Mutating a nanobody against a mycobacterial antitoxin domain

The target is an antitoxin Xre/MbcA/ParS-like toxin-binding domain-containing protein from Mycobacteriales, possibly just one domain of it. The site spans several helices and adjoining loops. All structures and binding effects here are computational predictions, with no experimental measurements behind them.

Target sequence: MAADDPLSQQRVLFLADVFSRAQLAKWIGVSPSQTSRWASGEERPGPAAAPALIDLEHVYSRARLVWGGDSARIWMESANAFLGGARPLDVLLTDGPARVLQALDAEMWGGAA

Starting nanobody, 120 residues: QVQLQESGGGLVQAGGSLRLSCAASGSISSFSYTDWDRQAPGKQRELVATIISDGEIDYADSVKGRFTISRDNAKNTVYLQMNSLKPEDTAVYYCNAARRNGHRLSGLYWGQGTQVTVSS

The predicted pose of the binder on its target:
């Protein structure tokens, strides 16, 4: 049996700790006060926001397996040659996770030590 | 495709004021959000102020009470009024904006930046 309600609050708390509440709000398309209400449990993310939160957590968690926490966040926020100079985070927010995961694979193949 | 152009930066003495403008080449009424960010030499870029499509506004703690973000939809311009400026406010200020379609951004636009220098 899946327990979906507790996961949305935990997901928001995790992402806000990594990226800040203000930045998360901007990227998801909501106010910082709405993000705070999600983190407190007063409110849950709606259908416009929930997929974006899931995609962000998915990509960050995959990058974290490669580099660890701070390096994964920095990678997501830094210009990336595979993406033509775009930041993986920006590509994620506009195009979804597929190209970002390809960029991550390219780092593993081309960026060995 | 929207272009953003910042203006209004310059040199100002501590305690002074500046008003930055971010002029868009298209309608700003459809933006999901508009931000002012800044980056000082040797530091990471930081969010200064944001205005969301529903009108909600947020500021970095370091500028609360001193800076005001606003928008004029008729002029397709977002402003940052900066009062009581301090030397630590010295940075390149960038505006950026996004449009959204459902849960994804349909466009993400960045300006080139305007230098603000606050002398002591």

Numbering runs sequentially along each chain and follows no antibody scheme. Initially, the nanobody's CDR1 meets target K26, while CDR3 reaches target W27, A48, D55, D90, L93 and T94. Each step mutates the reference, meaning the best design so far. Mutations always refer to the nanobody.

1. R104->Y in CDR3 is predicted to weaken binding sharply. The arginine forms a salt bridge with target D55, whereas the variant cannot be placed reliably on the target. Neutral tyrosine has no charge to offer the aspartate, a likely cause. The starting design remains the reference.

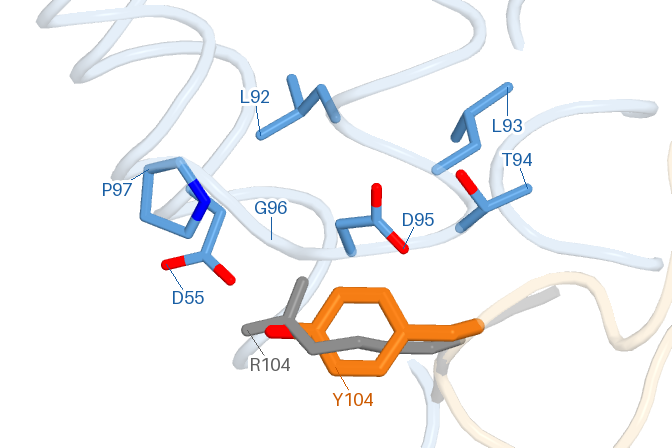
R104->Y near target D55 and L92 through P97, with the old side chain gray, the new one orange and target residues blue. Throughout, dashed lines are the polar contacts of just the one model drawn; the text follows the consensus of the predictions, so the two can differ.

2. Y33->L + I52->V + E56->D + L108->I, spread over all three CDRs, underperforms badly in silico and is dropped. In the reference, Y33 rests against target K26 and L108 against target D90, while I52 and E56 only graze the stretch from target V30 to S33. The variant has no dependable binding mode, and blame cannot be divided among the mutations.

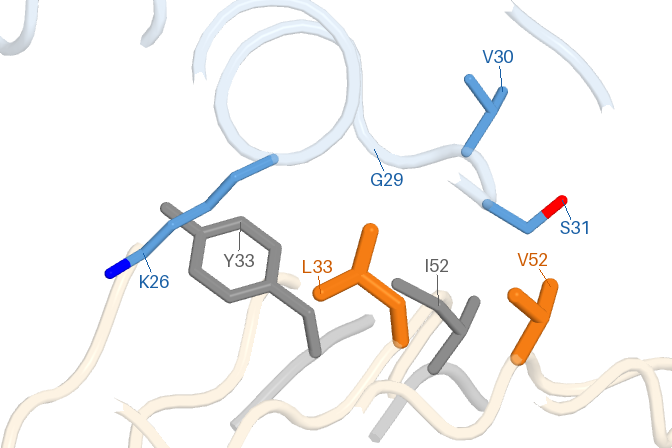
Y33->L and I52->V beside target K26, G29, V30 and S31.

3. Y33->Q + H103->L + L105->K + L108->Y, in CDR1 and CDR3, is predicted to impair binding severely. The original residues contact target K26, A48, L93 with T94, and D90, respectively; the variant's placement is uncertain. A charged lysine facing the hydrophobic target L93 is one possible problem among several. None is kept.

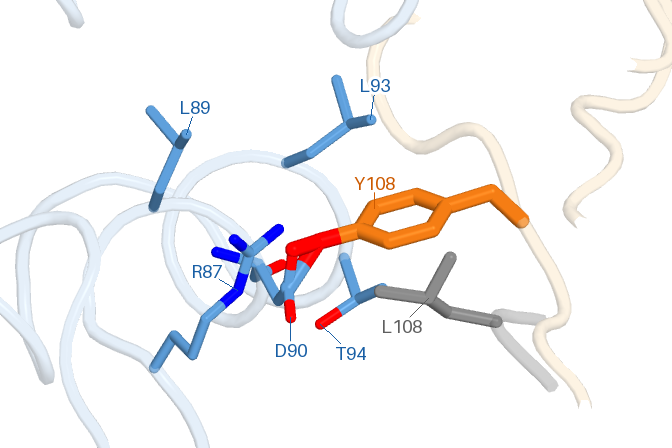
L108->Y with target R87, L89, D90, L93 and T94.

4. With R100->L + R104->Y in CDR3, the design is predicted to bind far more weakly and is discarded. R100 hydrogen-bonds to the backbone of target W27, which a leucine side chain cannot do, and tyrosine again cannot form the salt bridge to target D55. No trustworthy complex emerges. Since R104->Y does this alone, the cost of R100->L is unknown.

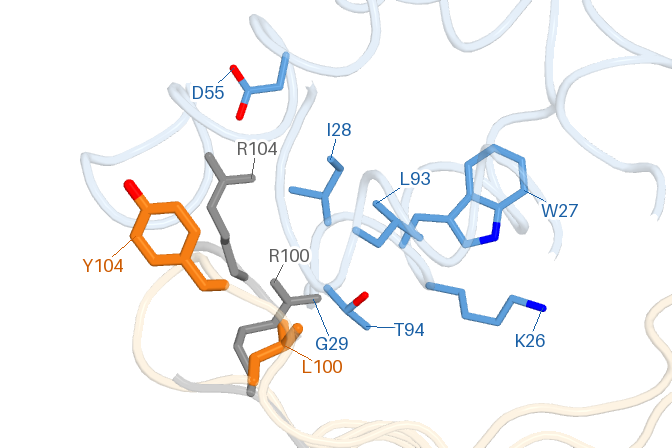
R100->L and R104->Y overlaid on the reference pose, near target K26 through G29, D55, L93 and T94.

5. L108->I in CDR3 is predicted to strengthen binding and becomes the reference. Leucine lies against target D90; isoleucine keeps that contact and also reaches target L93 and T94. Framework W110 gains a hydrogen bond to target D90, though nanobody L105 loses its packing against target T94. Branching nearer the backbone seems to fit this helix better. The same mutation appeared in step 2, so the trouble there probably involved its companions.

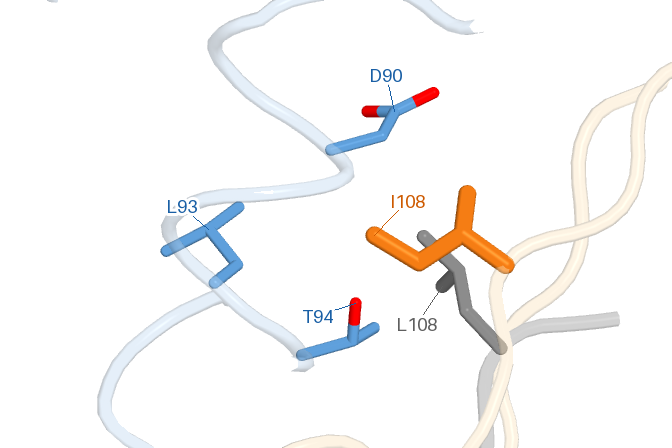
L108->I beside target D90, L93 and T94.

6. S106->R in CDR3 underperforms in silico, so serine stays. Both residues merely brush target T94, and the long, charged arginine finds no partner. The contacts do not explain the decline.

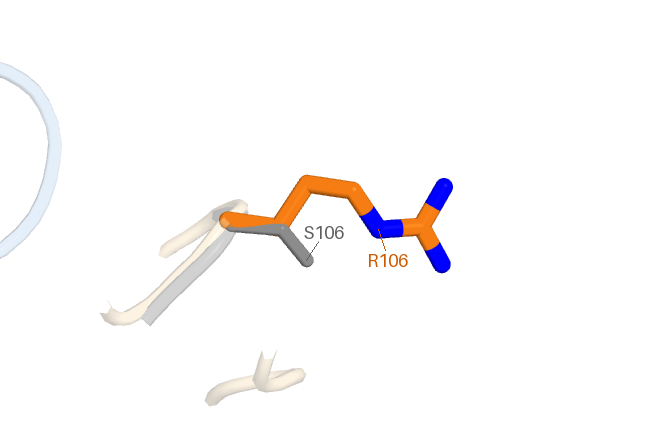
S106->R, with no target residue near enough to draw.

7. I108->P in CDR3 is predicted to destabilize the complex greatly and is rejected. Isoleucine covers target D90, L93 and T94, but with proline the binding mode is unresolved. Proline has less reach and constrains the backbone, either of which could disturb this end of the loop.

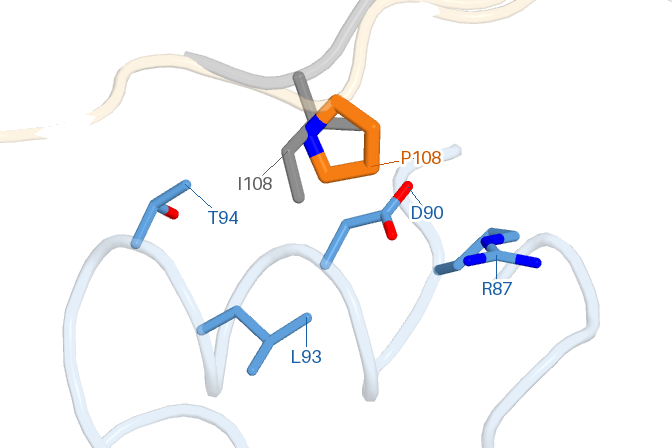
I108->P overlaid on the reference pose, with target R87, D90, L93 and T94.

8. H103->W in CDR3 is predicted to weaken binding, and histidine is retained. The larger ring keeps the contact with target A48 and adds target A52, while nanobody R104 gains a hydrogen bond to the backbone of target L92. However, nanobody Y33 leaves target W27, and R100 loses its hydrogen bond to the backbone of target I28. The added bulk may shift the nanobody, trading away more useful contacts than it gains.

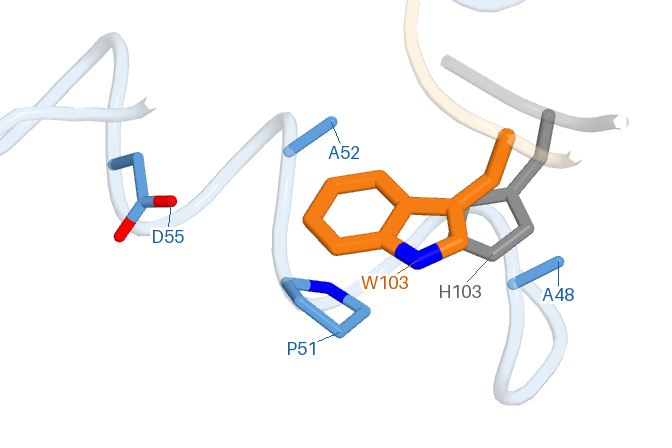
H103->W next to target A48, P51, A52 and D55.

9. R100->K + H103->Y + S106->G + I108->M, all in CDR3, falls well short of the reference, underperforming heavily in silico, and is dropped. In the reference, R100 hydrogen-bonds to the target backbone at K26, W27 and I28, H103 meets target A48, and I108 covers target D90, L93 and T94. The variant has no credible placement. Lysine keeps the charge but lacks arginine's broad array of hydrogen-bond donors, which may matter, though no mutation is isolated.

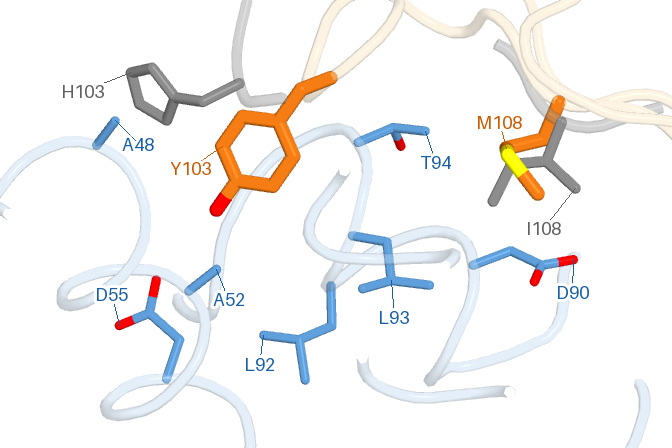
H103->Y and I108->M overlaid on the reference pose, near target A48, A52, D55, D90 and L92 through T94.

10. T34->M + T50->Y + I52->L + E56->I, in CDR1 and CDR2, is predicted to improve binding, and all four are carried forward. Where T50 only skims target K26, tyrosine packs against target A22 and K26. Positions 52 and 56 previously have no lasting contact; now L52 meets target K26 and I56 meets target S31. Nanobody L47 and D58 also reach target A22 and P32, respectively, while position 34 stays out of contact. Hydrophobic cover around the lysine's carbon chain plausibly helps, but the credit belongs to the group.

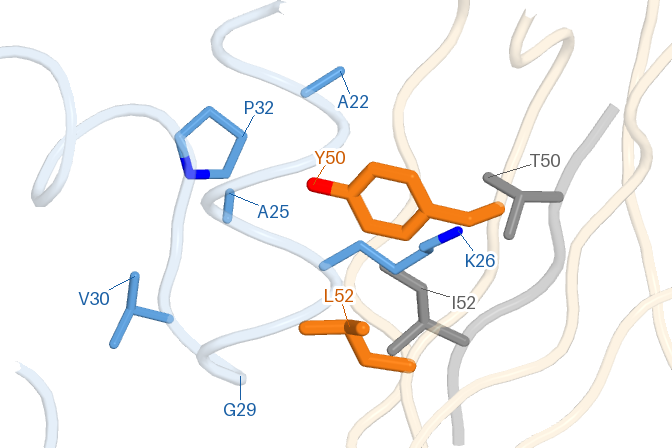
T50->Y and I52->L with target A22, A25, K26, G29, V30 and P32.

11. D54->S + R99->T, in CDR2 and CDR3, outperforms the reference in silico and replaces it. Neither position contacts the target consistently, before or after. Nanobody D58 even loses its packing against target P32, and L105 its backbone hydrogen bond with target L93. The contacts therefore do not account for the gain; removing these opposite charges may affect loop shape.

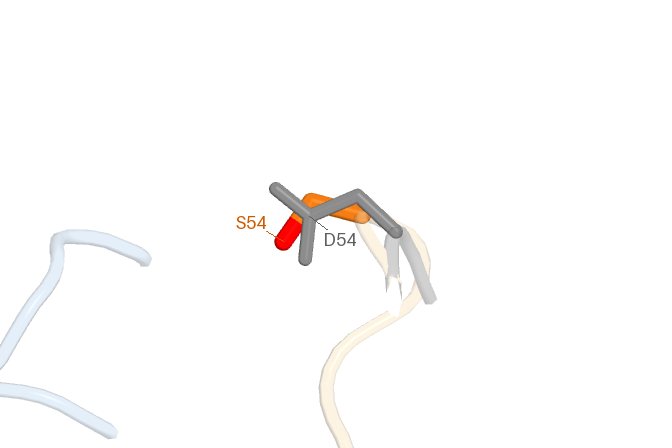
D54->S, with no target residue close enough to show.

12. R100->Y + R104->V in CDR3 is predicted to impair binding drastically and is not kept. In the reference, R100 bonds to the backbone of target W27 and I28. R104 pairs with target D55, hydrogen-bonds to the backbone of target L92 and lies along target T94. The variant's position is undetermined, consistent with the loss of long, positive side chains that can each engage several oxygens.

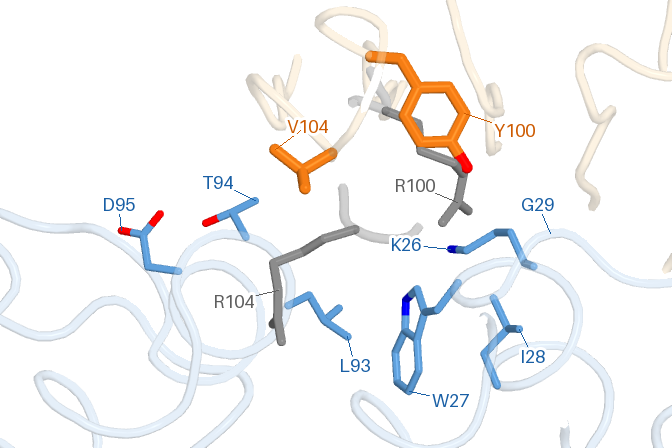
R100->Y and R104->V overlaid on the reference pose, near target K26 through G29 and L93 through D95.

13. For D58->A + R104->Y, in CDR2 and CDR3, the prediction is much weaker binding, and the reference stands. Position 58 is marginal either way, near target P32. This time the tyrosine can be located: it hydrogen-bonds to target D55 and packs against target T94 and G96, but the salt bridge and the bond to target L92 are gone. Nanobody W110 also leaves target R87, and new contacts from Y50, H103 and L105 do not compensate. Together with step 1, this suggests that a neutral hydrogen bond is a poor substitute for the charge pair.

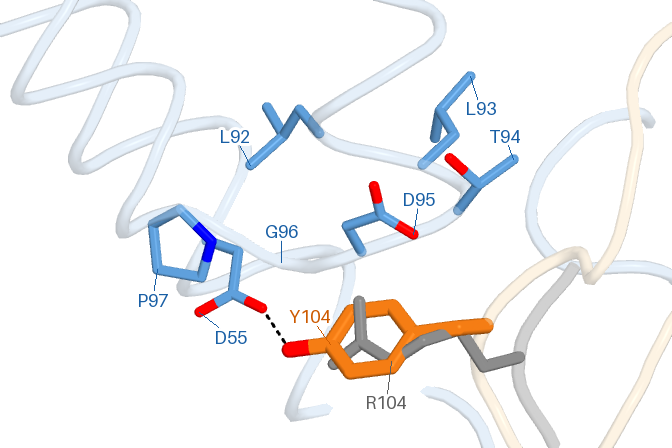
R104->Y beside target D55 and L92 through P97.

14. L52->P in CDR2 is predicted to destabilize the complex, so leucine stays. It rests against target K26 and G29, whereas proline makes no persistent contact. Nanobody Y50 loses target A22 and Y33 loses target W27. Framework Q44 moves from target I74 to R73, and R100 adds a bond to the backbone of target K26. Proline's short reach and rigid backbone probably loosen the packing around this helix.

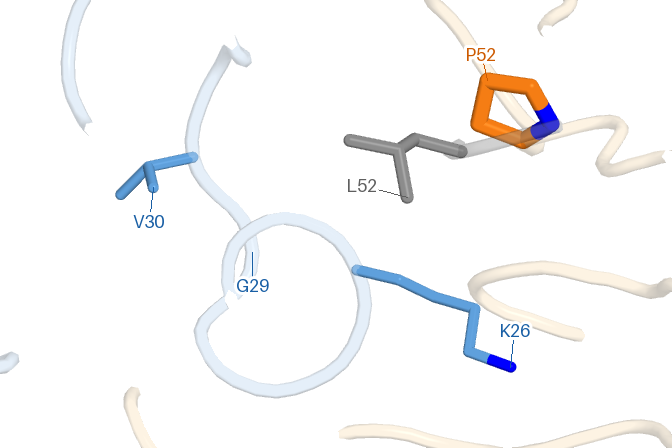
L52->P with target K26, G29 and V30.

15. R100->G + L105->E in CDR3 underperforms by a wide margin in silico and is set aside. Glycine has no side chain to bond to the backbone of target W27 and I28, and glutamate puts a charge where leucine meets target L93. Either could explain why no convincing complex is found.

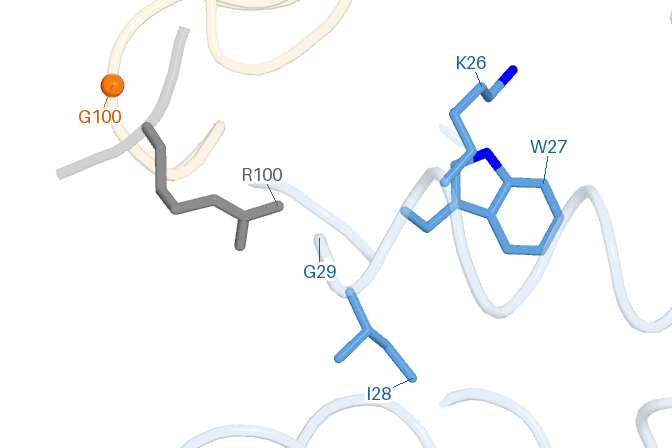
R100->G overlaid on the reference pose, beside target K26, W27, I28 and G29.

16. Y50->G + I56->S + L105->F + I108->L, in CDR2 and CDR3, is predicted to weaken binding greatly and is discarded. The original residues pack against target A22 with K26, S31, L93, and the D90 to T94 helix, respectively. The variant cannot be positioned with confidence. It strips bulk from CDR2 and reverses step 5, so the result says little about phenylalanine at 105.

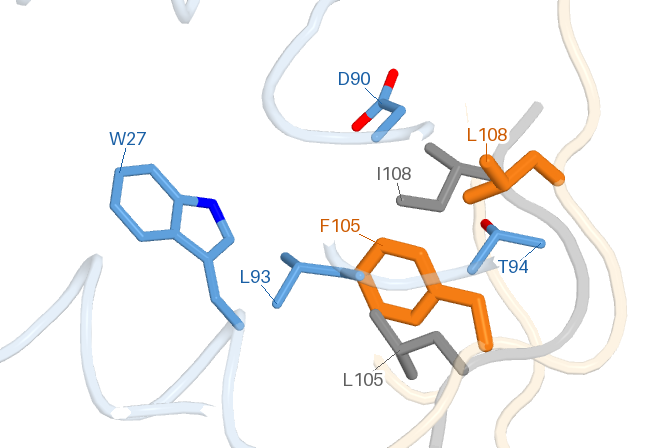
L105->F and I108->L near target W27, D90, L93 and T94.

17. I56->L + R100->L + R104->E + G107->L, in CDR2 and CDR3, is predicted to destabilize the complex severely, leaving the reference unchanged. I56 normally meets target S31, and G107 skims target T94. The variant yields no reliable arrangement. Losing R100's bonds to the target backbone and placing a negative charge opposite target D55 are the likeliest causes, though neither is tested alone.

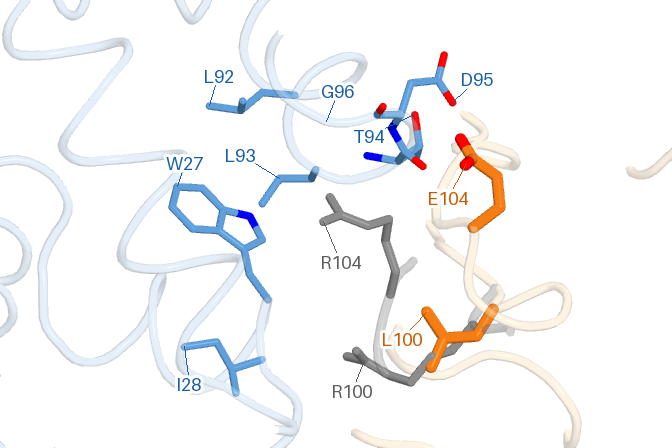
R100->L and R104->E overlaid on the reference pose, near target W27, I28 and L92 through G96.

18. L105->P in CDR3 is predicted to impair binding sharply and is rejected. Leucine sits against target L93, while the proline variant has no well-defined binding mode. Proline may both remove that packing and distort the loop right beside nanobody R104.

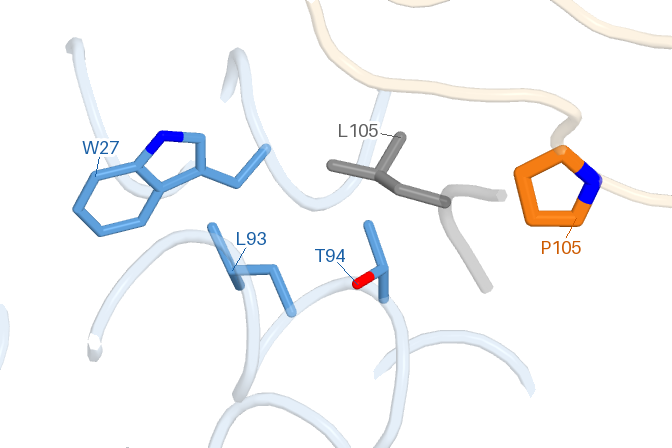
L105->P overlaid on the reference pose, with target W27, L93 and T94.

19. With Y50->T + L105->I, in CDR2 and CDR3, the design is predicted to bind much more weakly, and neither is kept. Isoleucine maintains contact with target L93 and adds target W27, and nanobody R100 gains a bond to the backbone of target K26. Threonine, however, only grazes target K26, where tyrosine covers both it and A22. Nanobody D35, L52 and I56 lose their packing against target K26, G29 and S31, respectively. This pattern suggests that Y50 supports its neighbors, although L105->I may share the blame.

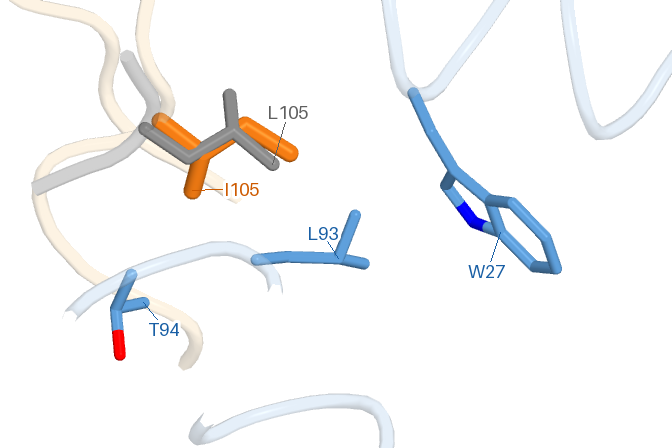
L105->I beside target W27, L93 and T94.

The best design overall comes from step 11 and carries T34->M + T50->Y + I52->L + D54->S + E56->I + R99->T + L108->I. It far outperforms the start in silico, and its interface is modelled with confidence.

Final sequence: QVQLQESGGGLVQAGGSLRLSCAASGSISSFSYMDWDRQAPGKQRELVAYILSSGIIDYADSVKGRFTISRDNAKNTVYLQMNSLKPEDTAVYYCNAATRNGHRLSGIYWGQGTQVTVSS

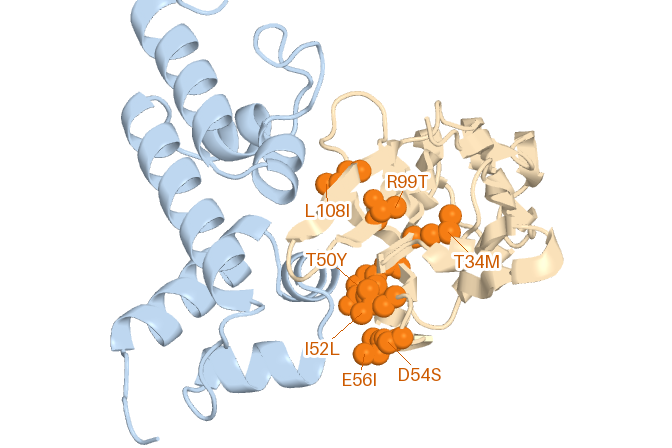
The whole final complex, with the target pale blue, the nanobody pale orange and side chains that differ from the start as orange spheres.

For this target, the predictions favor a CDR3 that combines polar anchors with close hydrophobic packing. Arginine at nanobody 104 supplies the charge for target D55. Arginine at 100 bonds to the backbone of target W27 and I28, and every variant lacking it fares poorly, though it is never mutated alone. Nanobody L105 and I108 fit against the helix bearing target D90, L93 and T94, with isoleucine preferred to leucine at 108 and framework W110 bonding to target D90.

The predictions also favor enclosing target K26, with nanobody D35 pairing with its charge and Y33, Y50 and L52 providing aromatic and aliphatic cover. Nanobody L47 and I56 extend this surface to target A22 and S31. They disfavor proline at nanobody 52, 105 or 108, tyrosine at 104, tryptophan at 103 and arginine at 106, and suggest caution about shrinking Y50.